Biochemist: The target is a Rieske (2Fe-2S) iron-sulfur domain protein from Haliscomenobacter: MRQRYYFSTLDEIVEGQFTIRELGNRSVGATLLHGKPIVVLNFCPHAGAPICSGKITPKQILEASHELTLDPEHPVLRCPWHGWEFSLENGRTVFESRLRLAYLEFEINESSIFVWV

The starting antibody Fv, numbered sequentially along its heavy (H:) and light (L:) chains, is: VH: QVQLQQSGPRLVRPSQTLSLTCAISGDSIGSEVQELSWIRQSPSRGLEWLGRTWVGGVSGNDYAVSVKSRITVNPDTSRNQFTLQLNSVTPEDTALYYCARMVGIEDDGEKTEKHYWGQGTLVTVSS VL: QSALTQPASVSGSPGQSITISCTGTSGDDDDEFLVNWYQQHPDKAPKVLLYEDSKRPSGVSSRFSGSKSGNTASLTISGLQAEDQADYHCSSLASGEYIVFGGGTKLTVL

This is the structural model for those sequences.
Amino acid sequence: MRQRYYFSTLDEIVEGQFTIRELGNRSVGATLLHGKPIVVLNFCPHAGAPICSGKITPKQILEASHELTLDPEHPVLRCPWHGWEFSLENGRTVFESRLRLAYLEFEINESSIFVWV
Amino acid sequence: QVQLQQSGPRLVRPSQTLSLTCAISGDSIGSEVQELSWIRQSPSRGLEWLGRTWVGGVSGNDYAVSVKSRITVNPDTSRNQFTLQLNSVTPEDTALYYCARMVGIEDDGEKTEKHYWGQGTLVTVSS
Amino acid sequence: QSALTQPASVSGSPGQSITISCTGTSGDDDDEFLVNWYQQHPDKAPKVLLYEDSKRPSGVSSRFSGSKSGNTASLTISGLQAEDQADYHCSSLASGEYIVFGGGTKLTVL
């Protein structure tokens, strides 16, 4: 059965990086996506590496002109072990793969985040 | 070369804690993201993954459901080694125990893996 | 209780190709398992042959190849040689929180 755990206060969550907590027997990360909290299991679906220790970057687009452009509206999370990139919006890889991040249910109550694990 | 050298007892009595050490030579476990794991093998159950710890700028442990109440895997980066502790052993824990190290490397822009295994330590749990 | 099923044994003659299967028990369409393959000679530690379904570490012969379709991964050994006689294991990260091994396959080279 899933249980509800205190994660942190909202002001401990910053955009561009994950805040990581151990909740029961699980590692859990939270960040902001366009100002809104998202919460994921700190477990890369590729090989189980701690995905929330990876970098959050804008999606990179290589133009036909060979110029690299950035798309800040679509950030990706790059796995620290094998470099697999996952969209923070839907948790899917940027490859045609069925692997996806595990998003967790959470509640916000008076500036505190609680997570169901 | 990188080598994993295992040490620990060959005989452990029921109800005691099994403790094994895996020492790494030829590379540092603190410098790169890597997985340090324990696997055991027995005729009746084959290969069984027991658990792992992550090192190299990340941290975390994962344990097999079957042993998670009794197992601890600890890195010791200052001694360049990691340990297995398995509490409350029974004869069912008799097996050949292996340590393993997996590290991601870049080779000309491509990410690959190096996998290293120790030679194995046969542990018998018996009174 | 392992979720990965391998045939207990396979055999082949020198020069032939053989395939060893590794089948998960999951019926979920969204599950995707990345599979590692190991070769183990008697009294030796396992050696990785393939990781991520089909990637070969440096030093592993191109005679070893891997594929995956649906719930089944396959290891193919082409140009079978006497030294390929060994046990072969698969492992996978089940869509959760642990790594599982298959039961192993003994390859006999006749």

Structural biologist: All structures and outcomes here are computed predictions, not measurements.

Biochemist: In the first round, what happens to affinity with H:W54F?

Structural biologist: Predicted affinity falls. H:Trp54, in CDR-H2, lies against the target's Gly48, Ala49, Pro50 and Trp81. With phenylalanine, the binder cannot be placed reliably. The smaller ring probably covers too little of that largely nonpolar patch, and tryptophan stays.

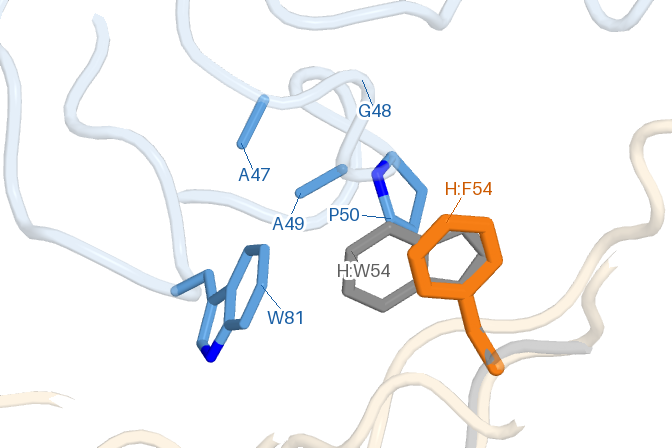
H:W54F is laid onto the earlier pose, with the old side chain gray, the new one orange, and target Ala47, Gly48, Ala49, Pro50 and Trp81 blue. These views use one predicted model apiece and draw its polar contacts as dashes; only those that persist from model to model count as bonds in the text.

Biochemist: What does H:V58L do to binding?

Structural biologist: Decline, as modelled. H:Val58, in the same loop, rests on the target's Pro50, Ser53 and Pro80. The leucine variant has no dependable pose. Leucine is also hydrophobic, so its longer shape may be what fits poorly against two rigid prolines.

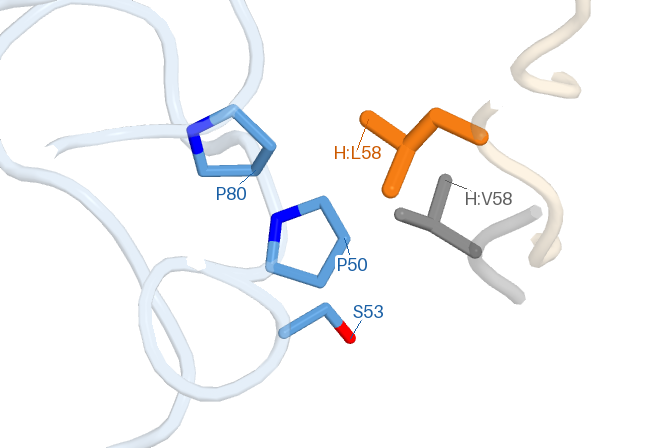
H:V58L is shown with target Pro50, Ser53 and Pro80.

Biochemist: Does H:V58N impair binding?

Structural biologist: Yes, predicted binding is impaired. The docking is again uncertain, so I cannot describe asparagine's contacts. With both a longer and a more polar replacement losing, I infer that the target's prolines suit a compact, nonpolar partner. Valine remains.

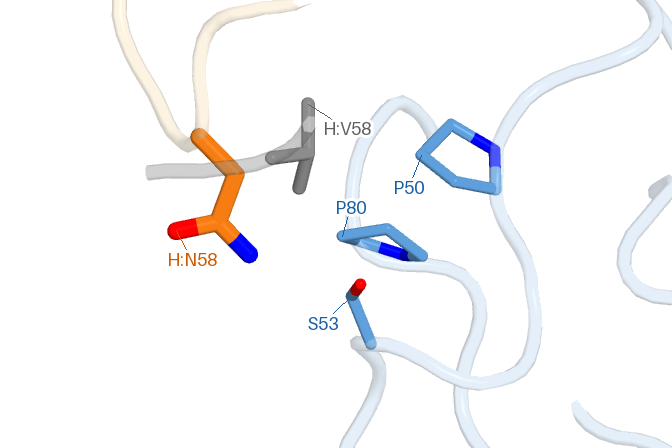
H:V58N appears beside target Pro50, Ser53 and Pro80.

Biochemist: Does L:L34F compromise binding relative to the best design so far?

Structural biologist: No, it's a predicted improvement, and it is carried forward. L:Leu34, in CDR-L1, sits against the target's His46, Trp84 and Leu99, and phenylalanine keeps those partners. Its broad, flat ring plausibly fills this aromatic and aliphatic patch better. Elsewhere, H:Lys111 is no longer near the target's like-charged Arg78.

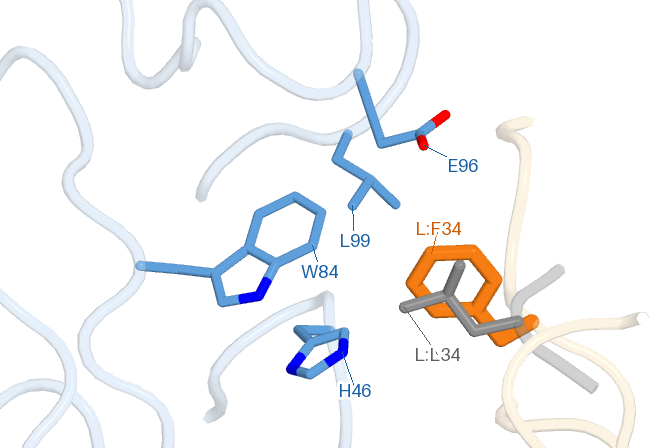
L:L34F is shown among target His46, Trp84, Glu96 and Leu99.

Biochemist: What happens to affinity when L:D31E is added?

Structural biologist: Computed affinity holds about steady. L:Asp31, also in CDR-L1, only grazes the target's Arg98, whereas the longer glutamate reaches its Arg100. The charge is unchanged, and the new contact apparently adds little. The replacement is not kept.

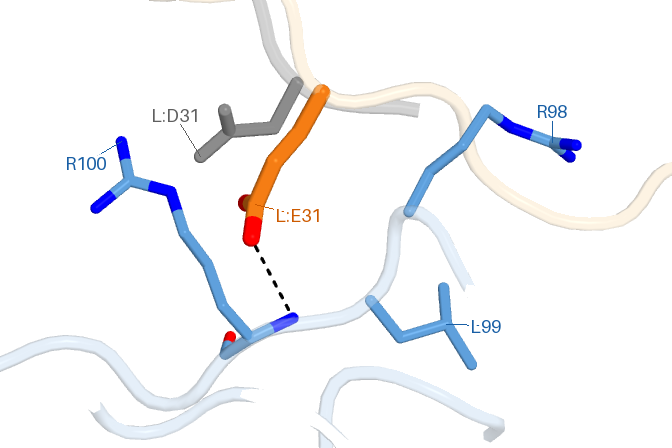
L:D31E is drawn with target Arg98, Leu99 and Arg100.

Biochemist: Give me a verdict on L:D31E/L:L93A.

Structural biologist: Decline, by prediction. Beforehand, L:Asp31 brushes the target's Arg98, and L:Leu93 in CDR-L3 nestles against its Phe43, Pro45 and Ala47. Afterward, no trustworthy pose emerges. Since L:D31E alone changes little, L:L93A is the likely cause, presumably because a methyl group cannot span that hydrophobic surface. Neither is retained.

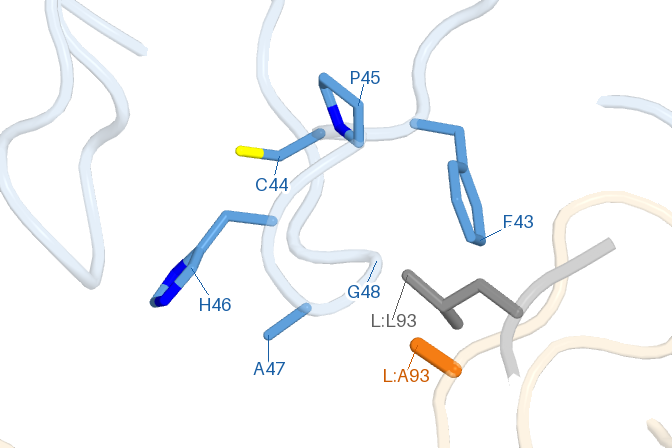
L:L93A is shown with target Phe43, Cys44, Pro45, His46, Ala47 and Gly48.

Biochemist: Does H:R52L impair binding?

Structural biologist: Yes, modelled binding is severely impaired. H:Arg52, in CDR-H2, leans on the target's Gly48 and hydrogen-bonds to its backbone. The leucine variant cannot be positioned with confidence. It gives up arginine's reach, charge and hydrogen-bond donors, any of which might matter. Arginine stays.

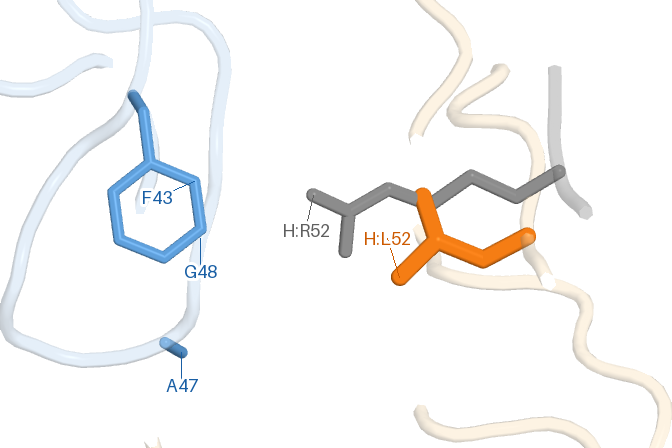
H:R52L appears with target Phe43, Ala47 and Gly48.

Biochemist: Does H:E35A compromise binding against the best design so far?

Structural biologist: No, it's a large predicted improvement, and it joins L:L34F. H:Glu35, in CDR-H1, hardly meets the target's Trp81, while alanine settles against it. The likely benefit is removing a carboxylate that is costly to shield from water beside a bulky ring.

The gain comes even though H:Arg52 and H:Trp54 pack less closely against target Gly48, L:Glu32 leaves target Arg98, and H:Lys111 again approaches target Arg78.

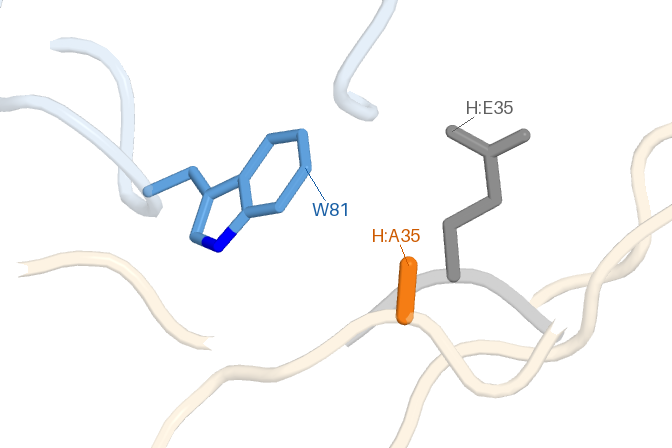
H:E35A is shown beside target Trp81.

Biochemist: How does affinity respond to H:V33F?

Structural biologist: It is predicted to fall. H:Val33, in CDR-H1, contacts the target's Trp81. Phenylalanine reaches its Pro80 too, and L:Phe33 picks up target Phe43, but H:Val58 loses target Pro50 and Pro80. The bigger ring seems to gain ground by displacing a useful neighbor, so valine stays.

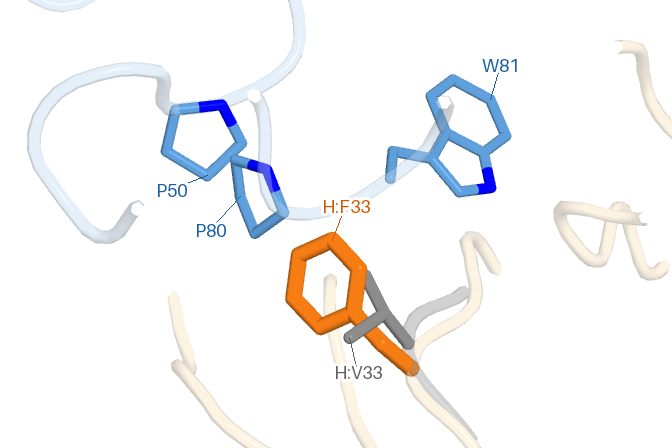
H:V33F is drawn with target Pro50, Pro80 and Trp81.

Biochemist: Sum up H:K111P.

Structural biologist: Decline, in the model. H:Lys111, in CDR-H3, lies near the target's Arg78 and against its His82. Proline removes the like-charge pairing but makes no consistent target contact. H:Glu113 also loses its packing against target Trp81 and His82, as does L:Tyr98 against target Phe43. Proline's constrained backbone may reshape the loop, outweighing any electrostatic relief. Lysine is retained.

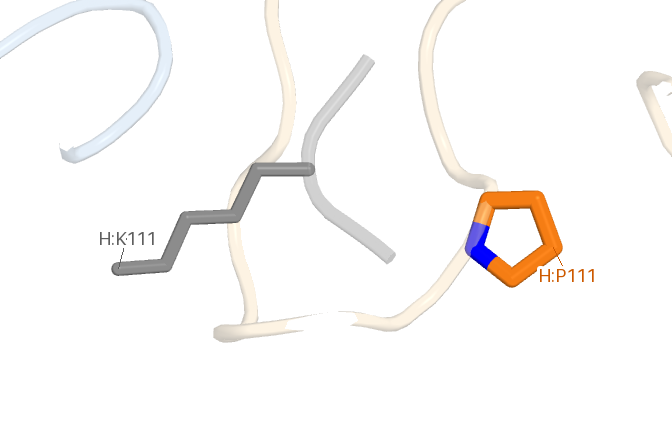
H:K111P is shown with the old binder laid onto the new pose and no target residue near enough to draw.

Biochemist: Does L:D31F impair binding?

Structural biologist: No, predicted binding is left about as it is. Phenylalanine, like aspartate, merely skims the target's Arg98. Two acids and an aromatic residue fare similarly here, suggesting a peripheral position that contributes little. Aspartate stays.

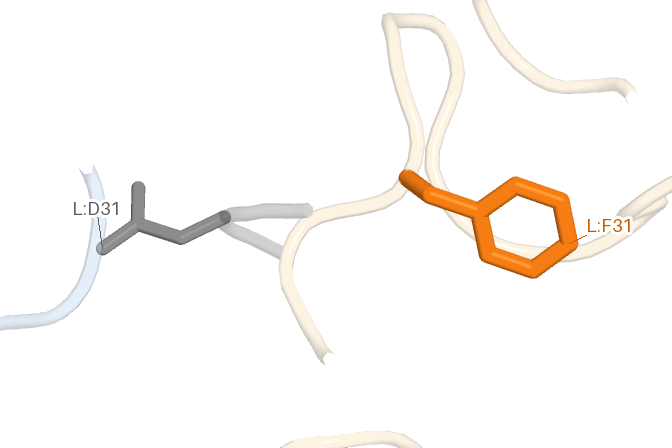
L:D31F is shown with the old binder overlaid on the new pose and no target residue within drawing range.

Biochemist: Does H:G104E compromise binding relative to the best design so far?

Structural biologist: Yes, it is expected to compromise it badly. H:Gly104, in CDR-H3, scarcely reaches the target's Trp81 and His82. Glutamate presses against that histidine and hydrogen-bonds to it, and H:Lys111 moves away from target Arg78. However, H:Ala35 loses target Trp81, and H:Arg52 loses its bond to target Gly48. I suspect that placing a charge beside these rings costs more than the new hydrogen bond repays. The replacement is dropped.

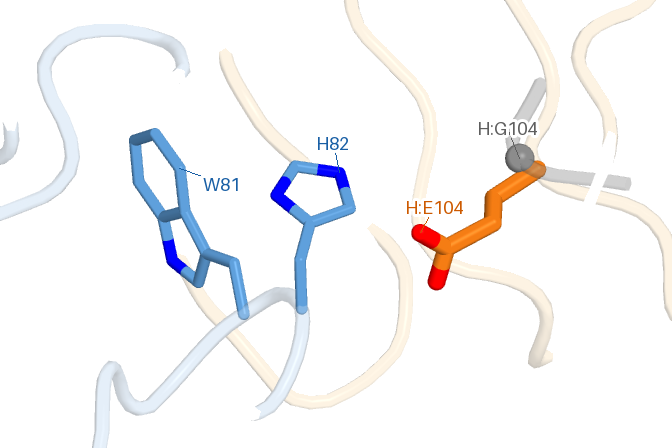
H:G104E appears with target Trp81 and His82, with the old binder laid onto the new pose.

Biochemist: What happens to affinity with H:G104L/L:E97P?

Structural biologist: Predicted affinity rises, and both are kept. H:Leu104 lies against the target's Trp81 and His82, which glycine only grazes. In CDR-L3, L:Pro97 rests on target Phe43, which glutamate by now hardly touches. H:Trp54 also regains target Gly48, and L:Glu32 meets target Leu99. Both replacements bring nonpolar surface to aromatic rings, but their contributions cannot be separated.

H:Ala35, H:Arg52 and H:Lys111 lose the same interactions as in the previous round, so those losses alone are unlikely to explain the result for H:G104E.

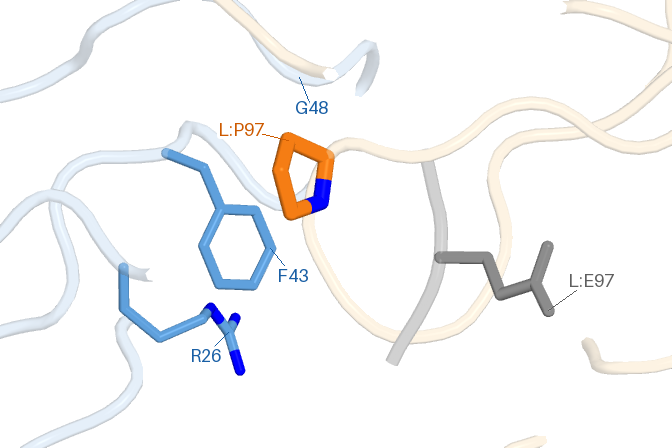
L:E97P is shown with target Arg26, Phe43 and Gly48, with the old binder laid onto the new pose.

Biochemist: What is your verdict on H:R52Y/H:S59T?

Structural biologist: Decline, predicted to be steep, so neither is kept. In CDR-H2, H:Arg52 now only brushes the target's Ala47 and Gly48, and H:Ser59 its Pro50. The variant yields no reliable pose, and such faint contacts don't explain so large a loss. The H:R52L result makes me suspect the loss of arginine, but threonine may contribute.

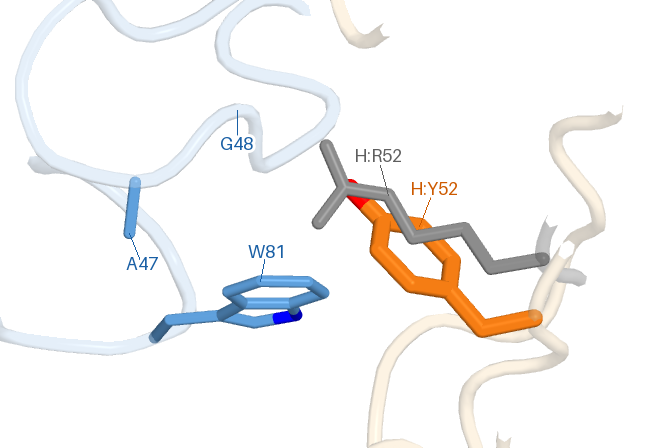
H:R52Y is drawn with target Ala47, Gly48 and Trp81.

Biochemist: Which design is best overall?

Structural biologist: The one carrying H:E35A/H:G104L/L:L34F/L:E97P. It is predicted to bind far better than the start, with a confidently modelled interface. Its sequence is: VH: QVQLQQSGPRLVRPSQTLSLTCAISGDSIGSEVQALSWIRQSPSRGLEWLGRTWVGGVSGNDYAVSVKSRITVNPDTSRNQFTLQLNSVTPEDTALYYCARMVLIEDDGEKTEKHYWGQGTLVTVSS VL: QSALTQPASVSGSPGQSITISCTGTSGDDDDEFFVNWYQQHPDKAPKVLLYEDSKRPSGVSSRFSGSKSGNTASLTISGLQAEDQADYHCSSLASGPYIVFGGGTKLTVL

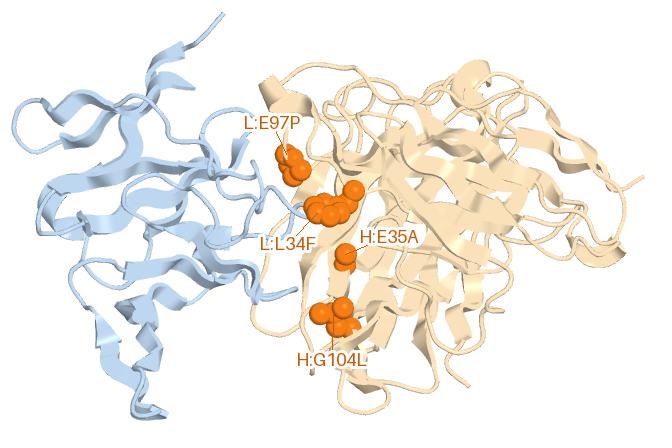
The whole final complex shows the target in pale blue, the binder in pale orange, and side chains differing from the start as orange spheres.

Biochemist: So what does this target want from a binder?

Structural biologist: The predictions favor well-fitted nonpolar side chains around its rings. Target Trp81 is surrounded by H:Val33, H:Trp54, H:Met102 and H:Leu104, with small, uncharged H:Ala35 preferred nearby. The target's Pro50 region suits the broad H:Trp54 and compact H:Val58. Aromatic L:Phe34 covers target His46, Trp84 and Leu99, while L:Leu93 meets target Pro45, Ala47 and Gly48, and L:Pro97 meets target Phe43.

Polar groups complete the modelled interface: H:Glu113 hydrogen-bonds to target His82, L:Glu52 to target His46, and framework H:Lys68 to the backbone of target Asn25. The predictions also favor keeping H:Arg52 despite its faint final contacts, whereas L:Asp31 tolerates both replacements tried.

They disfavor glutamate in place of H:Ala35 or H:Leu104, extra bulk at H:Val33, a longer or polar residue at H:Val58, shrinking H:Trp54 or L:Leu93, and proline in place of H:Lys111.